Side-chain changes in an antibody Fv against a streptococcal conjugal transfer protein

The target is a conjugal transfer protein from Streptococcus, or possibly one domain of it: MNIHINSKRALKPIIENNVYEAYQNNERSLDFLVLFPITDKEASTIIDICRSYPVVLDAKWRFDSLIFTVYLKH

The starting binder is an antibody Fv: VH: QVQLQESGPGLVKPSQTLSLTCSFSGFSSSTSGIGVGWIRQPSGKGLEWLAYILSDDYKVYNPSLKSRLTISKDTSKNQVSLKITSVTAADTAVYFCARKNDGKFDYWGQGTLVTVSS VL: DIQMTQSTSSLSASVGDRVTITCRASQRIDGYLAWYQQKPGKAVKLLIYYARELQSGVPSRFSGSGSGTDYTLTISSLQQEDFATYFCQQSNGSSVTFGQGTKLEIK

Folding the sequences together gives this model.
Amino acid sequence: MNIHINSKRALKPIIENNVYEAYQNNERSLDFLVLFPITDKEASTIIDICRSYPVVLDAKWRFDSLIFTVYLKH
Amino acid sequence: QVQLQESGPGLVKPSQTLSLTCSFSGFSSSTSGIGVGWIRQPSGKGLEWLAYILSDDYKVYNPSLKSRLTISKDTSKNQVSLKITSVTAADTAVYFCARKNDGKFDYWGQGTLVTVSS
Amino acid sequence: DIQMTQSTSSLSASVGDRVTITCRASQRIDGYLAWYQQKPGKAVKLLIYYARELQSGVPSRFSGSGSGTDYTLTISSLQQEDFATYFCQQSNGSSVTFGQGTKLEIK
């Protein structure tokens, strides 16, 4: 299931909201589709933010795509 | 200070075209991520979104009204206009324009009443 | 398209009460939700965006929560000036839909 991210301001609040919901529902992972261009530096920042959440095991961009995946602890 | 003000005809006869103008200050309609939208409210009822236009001239219309709506902007005049064709009594409402910023309407005008009456 | 339902059209409460207003989407909106306050004779005011982000200048007694389809606006200690009608609004995708409103009356 891909959660759409529609703007840079939506990144943190929408990721956080959906990551914690997915964790509560015992999901293993969650995909986000970013609908706007971002730089490599911005992409790295997003990954670091995701990894900072207690419920997150890891986060990765899928090879030169607009999709990144957040892996949740179980 | 962001300000928006609606102007319109006040009274319109059935079957005519309703024309509205939003004049605003304190921001540019060409700023990336910024748009202007139109919302209406019939007396004692809820809010109904009509349309919005973004900085790149991308336009979105309420699907139930799309065939009757036209939105346009004039960036040099800081104005956004809305036309509604073939009006009926159901189009009687207070009409608001509001600045759209990342999916939210953060500043609104005071509204202008339009009555459709024979 | 996405329908927004506020199941309570009006409610009454006293100054100092904790008030909760609910909003339900007909399909997932994934946190793309805003709350607005409307008072007679006043411009509509944005309170909350992205489900729980507080708009600048809005008192901290207002908060938002929820995810998926179910969302709430909470006023932790109701004040006299909070008498108003409250609307939720979704923006998941390009369309915009408002709830029908909840009128908050102060006893």

Numbering runs sequentially along each chain, and binder residues carry the prefix VH or VL. All structures and binding outcomes described here come from computation, not from measurement.

The site spans target strand residues I3 to I5, loop residues N6 and S7, and a helical surface from R9 to E21. In the starting model, VL Y32 and VL Y50 lie against the loop and target A10 and I14. VH D102 pairs with target R9 at one end of the helical surface, and VL R28 with target E21 at the other. Each design is built from, and compared with, the best one so far, called the baseline.

VH K104->N + VL D30->N outperforms the starting design in silico by a wide margin. In CDR-H3, VH N104 grazes target R9, whereas the lysine has no stable contact. In CDR-L1, VL N30 keeps the aspartate's packing against target I3 and backbone hydrogen bond to N18. VH N101 and VL Y49 gain contacts with target R9, while VH D102 stops packing against it and VL R28 loses a hydrogen bond to target N18. Removing a positive charge near the target arginine may help, but the effects of the two changes cannot be separated. Both enter the baseline.

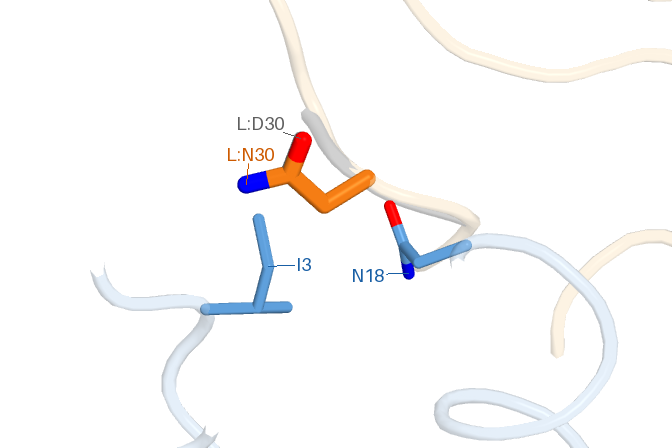
VL D30->N beside target I3 and N18, with the old side chain gray, the new one orange and target residues blue. Each close-up shows one of several predicted models, with close polar atoms joined by dashes; the description keeps to bonds found in a majority of the models.

VH N101->R, in CDR-H3, strongly underperforms the new baseline. The asparagine hydrogen-bonds to target R9 through both backbone and side chain. The arginine rests against R9 without those bonds and brings like charges together, so repulsion is a likely cause. VH D102 also loses its hydrogen bond to target S7, although VL Y49 gains one to R9. VH N101 stays.

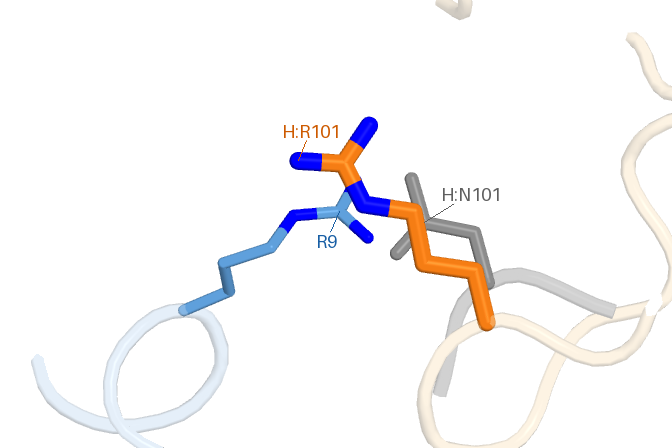
VH N101->R next to target R9.

VL Y32->F + VL R52->D also underperforms by a wide margin, and the Fv cannot be placed reliably on the target. In the baseline, VL Y32 of CDR-L1 hydrogen-bonds to the target backbone at H4 and N6 and lies against N6, A10 and I14. VL R52 of CDR-L2 forms a salt bridge with target E16. Phenylalanine lacks the bonding hydroxyl, and aspartate would face E16 with a like charge. Either could account for the result, and neither is kept.

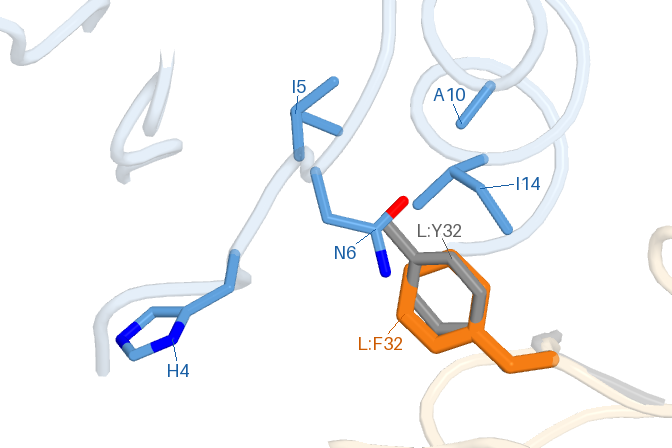
VL Y32->F laid onto the earlier design's pose, with target H4, I5, N6, A10 and I14.

With VH G103->D, the design outperforms the baseline. This CDR-H3 glycine has no lasting contact with the target, whereas the aspartate hydrogen-bonds to target N6, whose amide is a natural partner for a carboxylate. The new bond appears to outweigh the loss of the VH N101 side-chain bond to target R9 and of VL Y49 packing there. The change is carried forward.

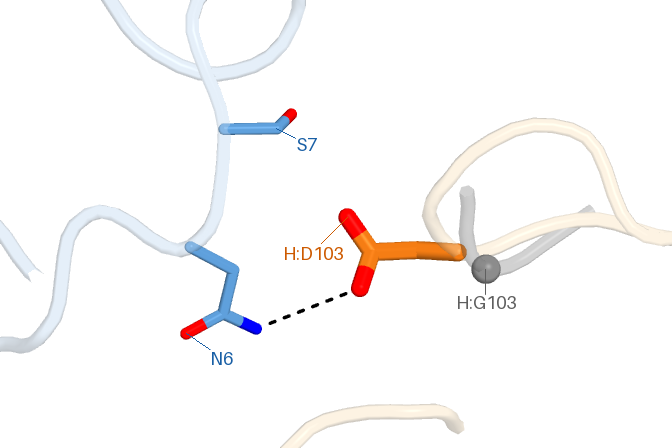
VH G103->D beside target N6 and S7.

VL Y32->I + VL Y50->F underperforms severely and yields no dependable model of the complex. VL Y50, in CDR-L2, normally hydrogen-bonds to target S7 and covers R9, A10, P13 and I14. Together the changes remove both tyrosine hydroxyls and the ring at VL 32, probably weakening polar and nonpolar contacts alike. The share due to each is unknown, and both tyrosines are retained.

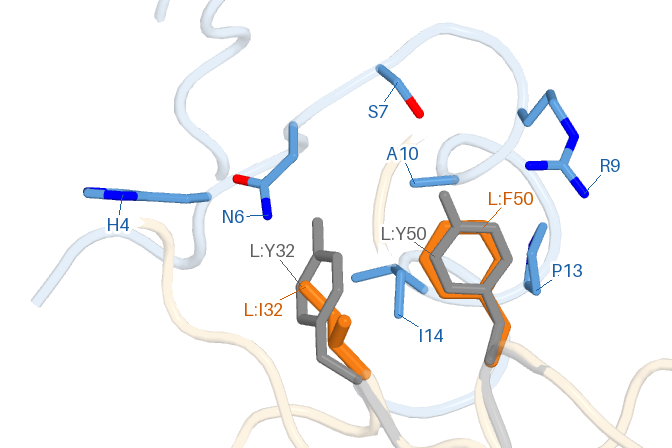
VL Y32->I + VL Y50->F laid onto the earlier design's pose, with target H4, N6, S7, R9, A10, P13 and I14.

The single change VL Y32->V is enough to make the design underperform greatly. Valine only brushes target I14, giving up the tyrosine's bonds to the target backbone and its packing against N6 and A10. The hydrogen bonds from VH D103 to target N6 and from VL Y50 to target S7 disappear too, though VL Y49 regains contact with R9. This suggests that the tyrosine helps seat its neighbors on the target loop.

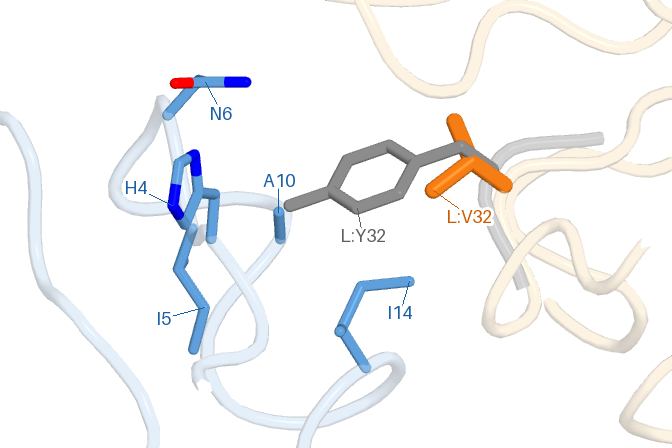
VL Y32->V among target H4, I5, N6, A10 and I14.

VL Y32->W likewise falls far below the baseline in silico. No bound arrangement is predicted with confidence, so the new contacts are unknown. Tryptophan is aromatic and can donate a hydrogen bond, but it is bulkier and its donor sits elsewhere. It probably cannot reproduce the tyrosine's fit against target H4 and N6.

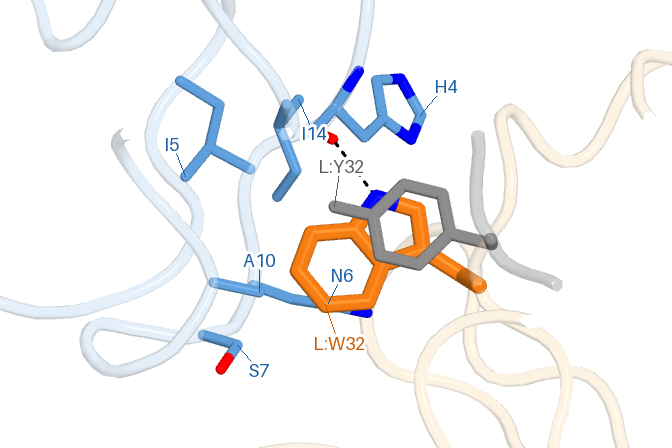
VL Y32->W with target H4, I5, N6, S7, A10 and I14.

VL Y32->L underperforms heavily, again leaving the position of the Fv uncertain. Leucine offers a nonpolar surface for target A10 and I14, but no flat ring and nothing to bond with the target backbone. Taken together, the variants suggest that this position needs tyrosine's shape and hydroxyl in combination. The baseline keeps VL Y32.

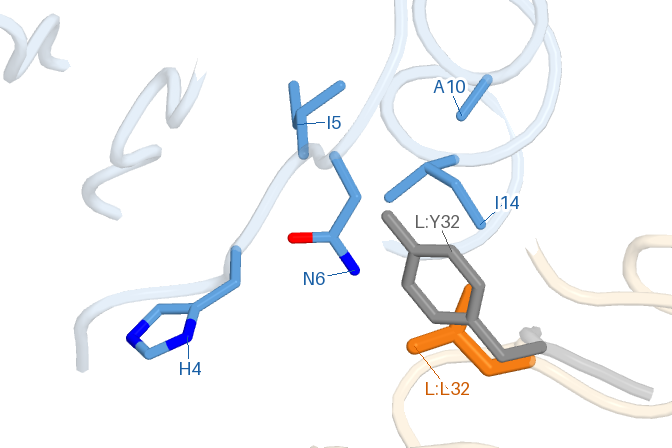
VL Y32->L near target H4, I5, N6, A10 and I14.

A design carrying VL R28->N, in CDR-L1, underperforms by a large margin. The arginine forms a salt bridge with target E21, while the shorter, neutral asparagine makes no persistent contact. A backbone hydrogen bond from VL G68 to E21 is lost as well. Charge and reach both seem useful at this end of the site, and the change is dropped.

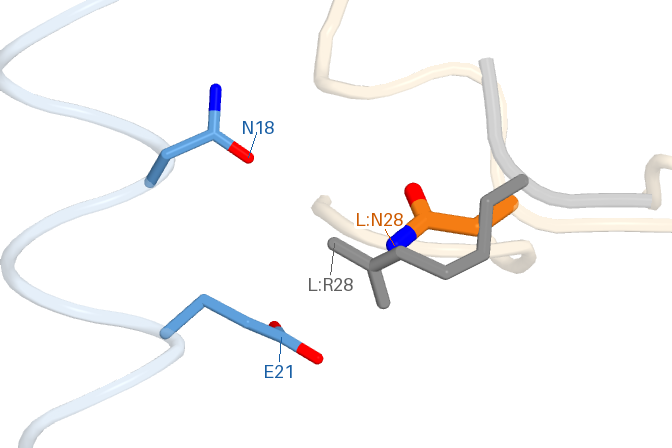
VL R28->N beside target N18 and E21.

VL E53->L, in CDR-L2, sharply underperforms the baseline and gives no reliable complex. The glutamate lies against target P13, a contact that leucine might be expected to preserve, so the known contacts do not explain the loss. VL E53 remains.

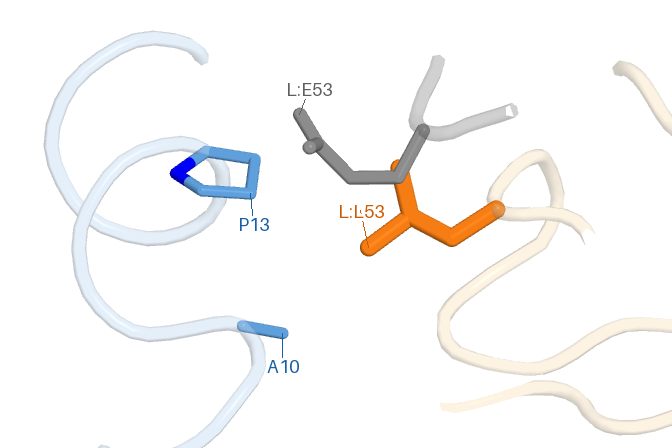
VL E53->L near target A10 and P13.

VH Y58->K outperforms the baseline in silico. Neither tyrosine nor lysine makes a stable target contact from this CDR-H2 position, so the contacts offer no reason for the gain. The lysine joins the baseline.

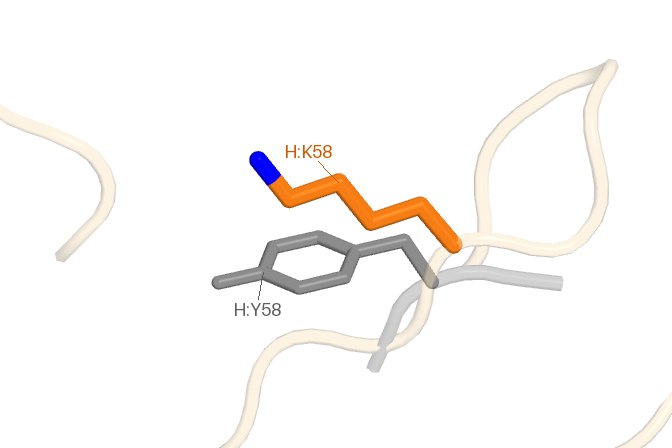
VH Y58->K, with no target residue close enough to be drawn.

VL G31->A performs about level with the baseline. The CDR-L1 glycine lightly touches target I14 and N17, and the alanine settles against N17, while VH D102 loses its hydrogen bond to target S7. There appears to be room for a methyl group but no net benefit from it, and the glycine is kept.

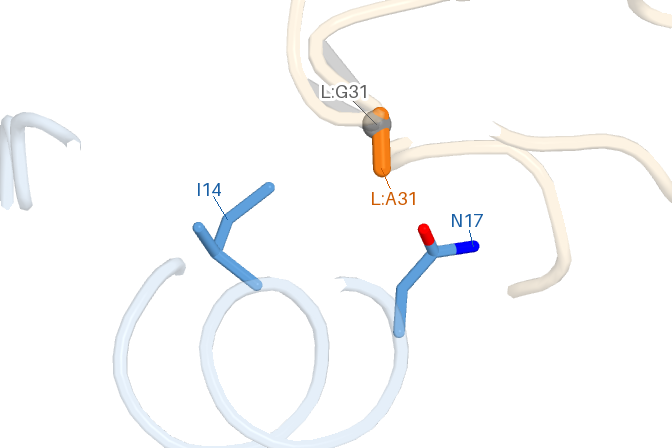
VL G31->A beside target I14 and N17.

VL N30->R + VL G31->R greatly underperforms, with no trustworthy placement on the target. In the baseline, VL N30 contacts target I3 and N18, and VL G31 sits close to I14 and N17. Two long, positive side chains may crowd this close approach or repel each other and nearby VL R28. Neither change is tested alone, and both are discarded.

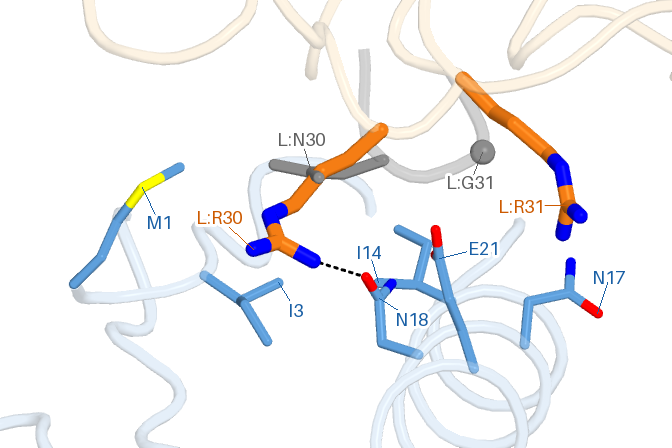
VL N30->R + VL G31->R with target M1, I3, I14, N17, N18 and E21.

With VL Y50->R, the design underperforms by a wide margin and its binding geometry is unresolved. The tyrosine bonds to target S7 and spreads its ring over R9 and the nonpolar A10, P13 and I14. A flexible, charged arginine is probably a poor match for that patch, particularly beside target R9. VL Y50 stays.

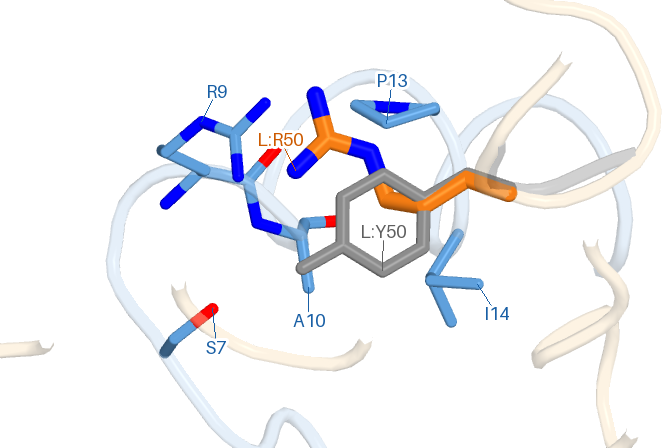
VL Y50->R laid onto the earlier design's pose, with target S7, R9, A10, P13 and I14.

VH N101->Y + VL S91->D roughly matches the baseline in silico. VH Y101 preserves the backbone hydrogen bond to target R9 and adds packing against it. In CDR-L3, VL D91 loses the serine's glancing contact with target N6. The changes may each be neutral or may offset one another, and neither is adopted.

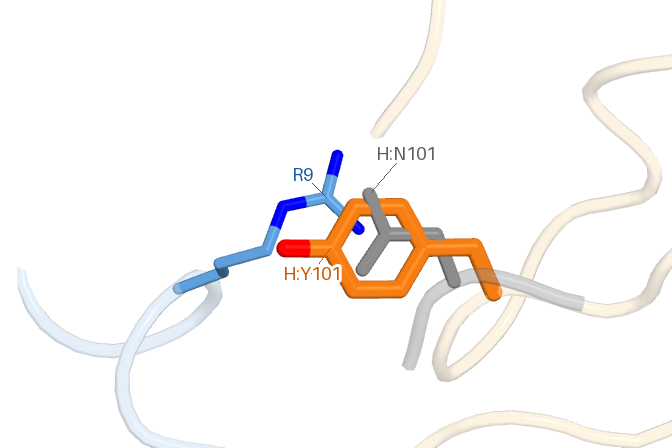
VH N101->Y next to target R9.

VL R28->S strongly underperforms, and the complex is not modelled with confidence. Serine is short and uncharged, so it cannot replace the salt bridge to target E21. As with asparagine, the result points to a need for a long, positive side chain, and the arginine is retained.

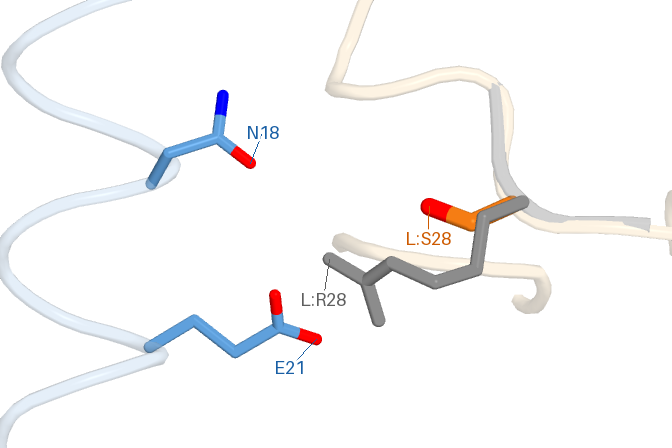
VL R28->S laid onto the earlier design's pose, with target N18 and E21.

VH N101->D comes out about even with the baseline. A salt bridge to target R9 replaces the asparagine's backbone hydrogen bond, apparently an equal trade, perhaps because pairing charges also costs them some contact with water. The position seems to accept neutral or negative side chains much more readily than a positive one. The baseline is unchanged.

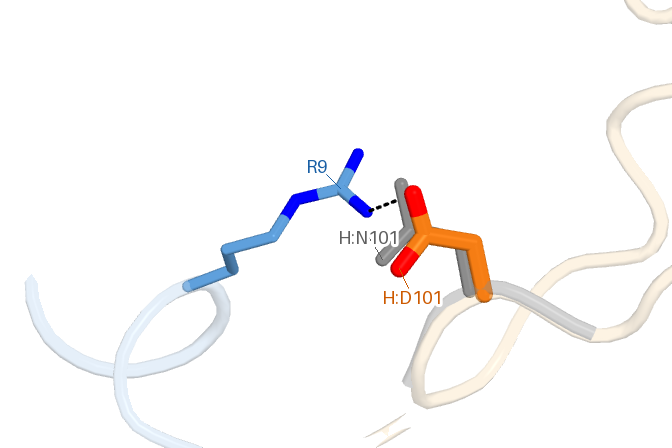
VH N101->D beside target R9.

The best design overall carries VH Y58->K + VH G103->D + VH K104->N + VL D30->N. It far outperforms the starting design in silico, and its interface is predicted with confidence. Its sequence is: VH: QVQLQESGPGLVKPSQTLSLTCSFSGFSSSTSGIGVGWIRQPSGKGLEWLAYILSDDKKVYNPSLKSRLTISKDTSKNQVSLKITSVTAADTAVYFCARKNDDNFDYWGQGTLVTVSS VL: DIQMTQSTSSLSASVGDRVTITCRASQRINGYLAWYQQKPGKAVKLLIYYARELQSGVPSRFSGSGSGTDYTLTISSLQQEDFATYFCQQSNGSSVTFGQGTKLEIK

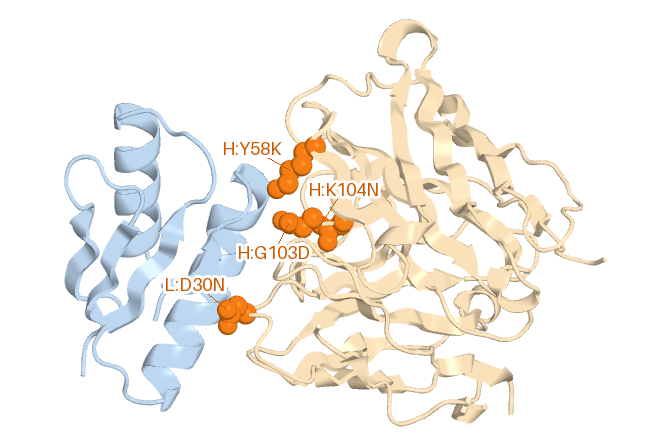
The whole final complex, with the target pale blue, the binder pale orange and side chains that differ from the start shown as orange spheres.

The predictions favor an interface centered on tyrosines at VL 32 and VL 50. Their rings cover the nonpolar patch of target A10, P13 and I14, while VL Y32 bonds to the target backbone at H4 and N6 and VL Y50 bonds to S7. They also favor arginine at VL 28, opposite target E21, and glutamate over leucine at VL 53, against target P13. The best model keeps VL R52 paired with target E16 and VL N30 against I3 and N18, though neither is tested alone. Glycine or alanine fits at VL 31, and framework residues VL Y49, VL G66 and VL S67 add contacts with target R9, N17 and E21, respectively.

In CDR-H3, the predictions favor neutral polar and acidic residues, with VH N101 at target R9, VH D102 at S7 and VH D103 at N6. Lysine at VH 58 is favored for reasons the contacts do not show. Predicted binding suffers most in designs that replace either central tyrosine, shorten VL R28 to a neutral residue, put leucine at VL 53, place arginines at both VL 30 and VL 31, or bring a positive charge up against target R9.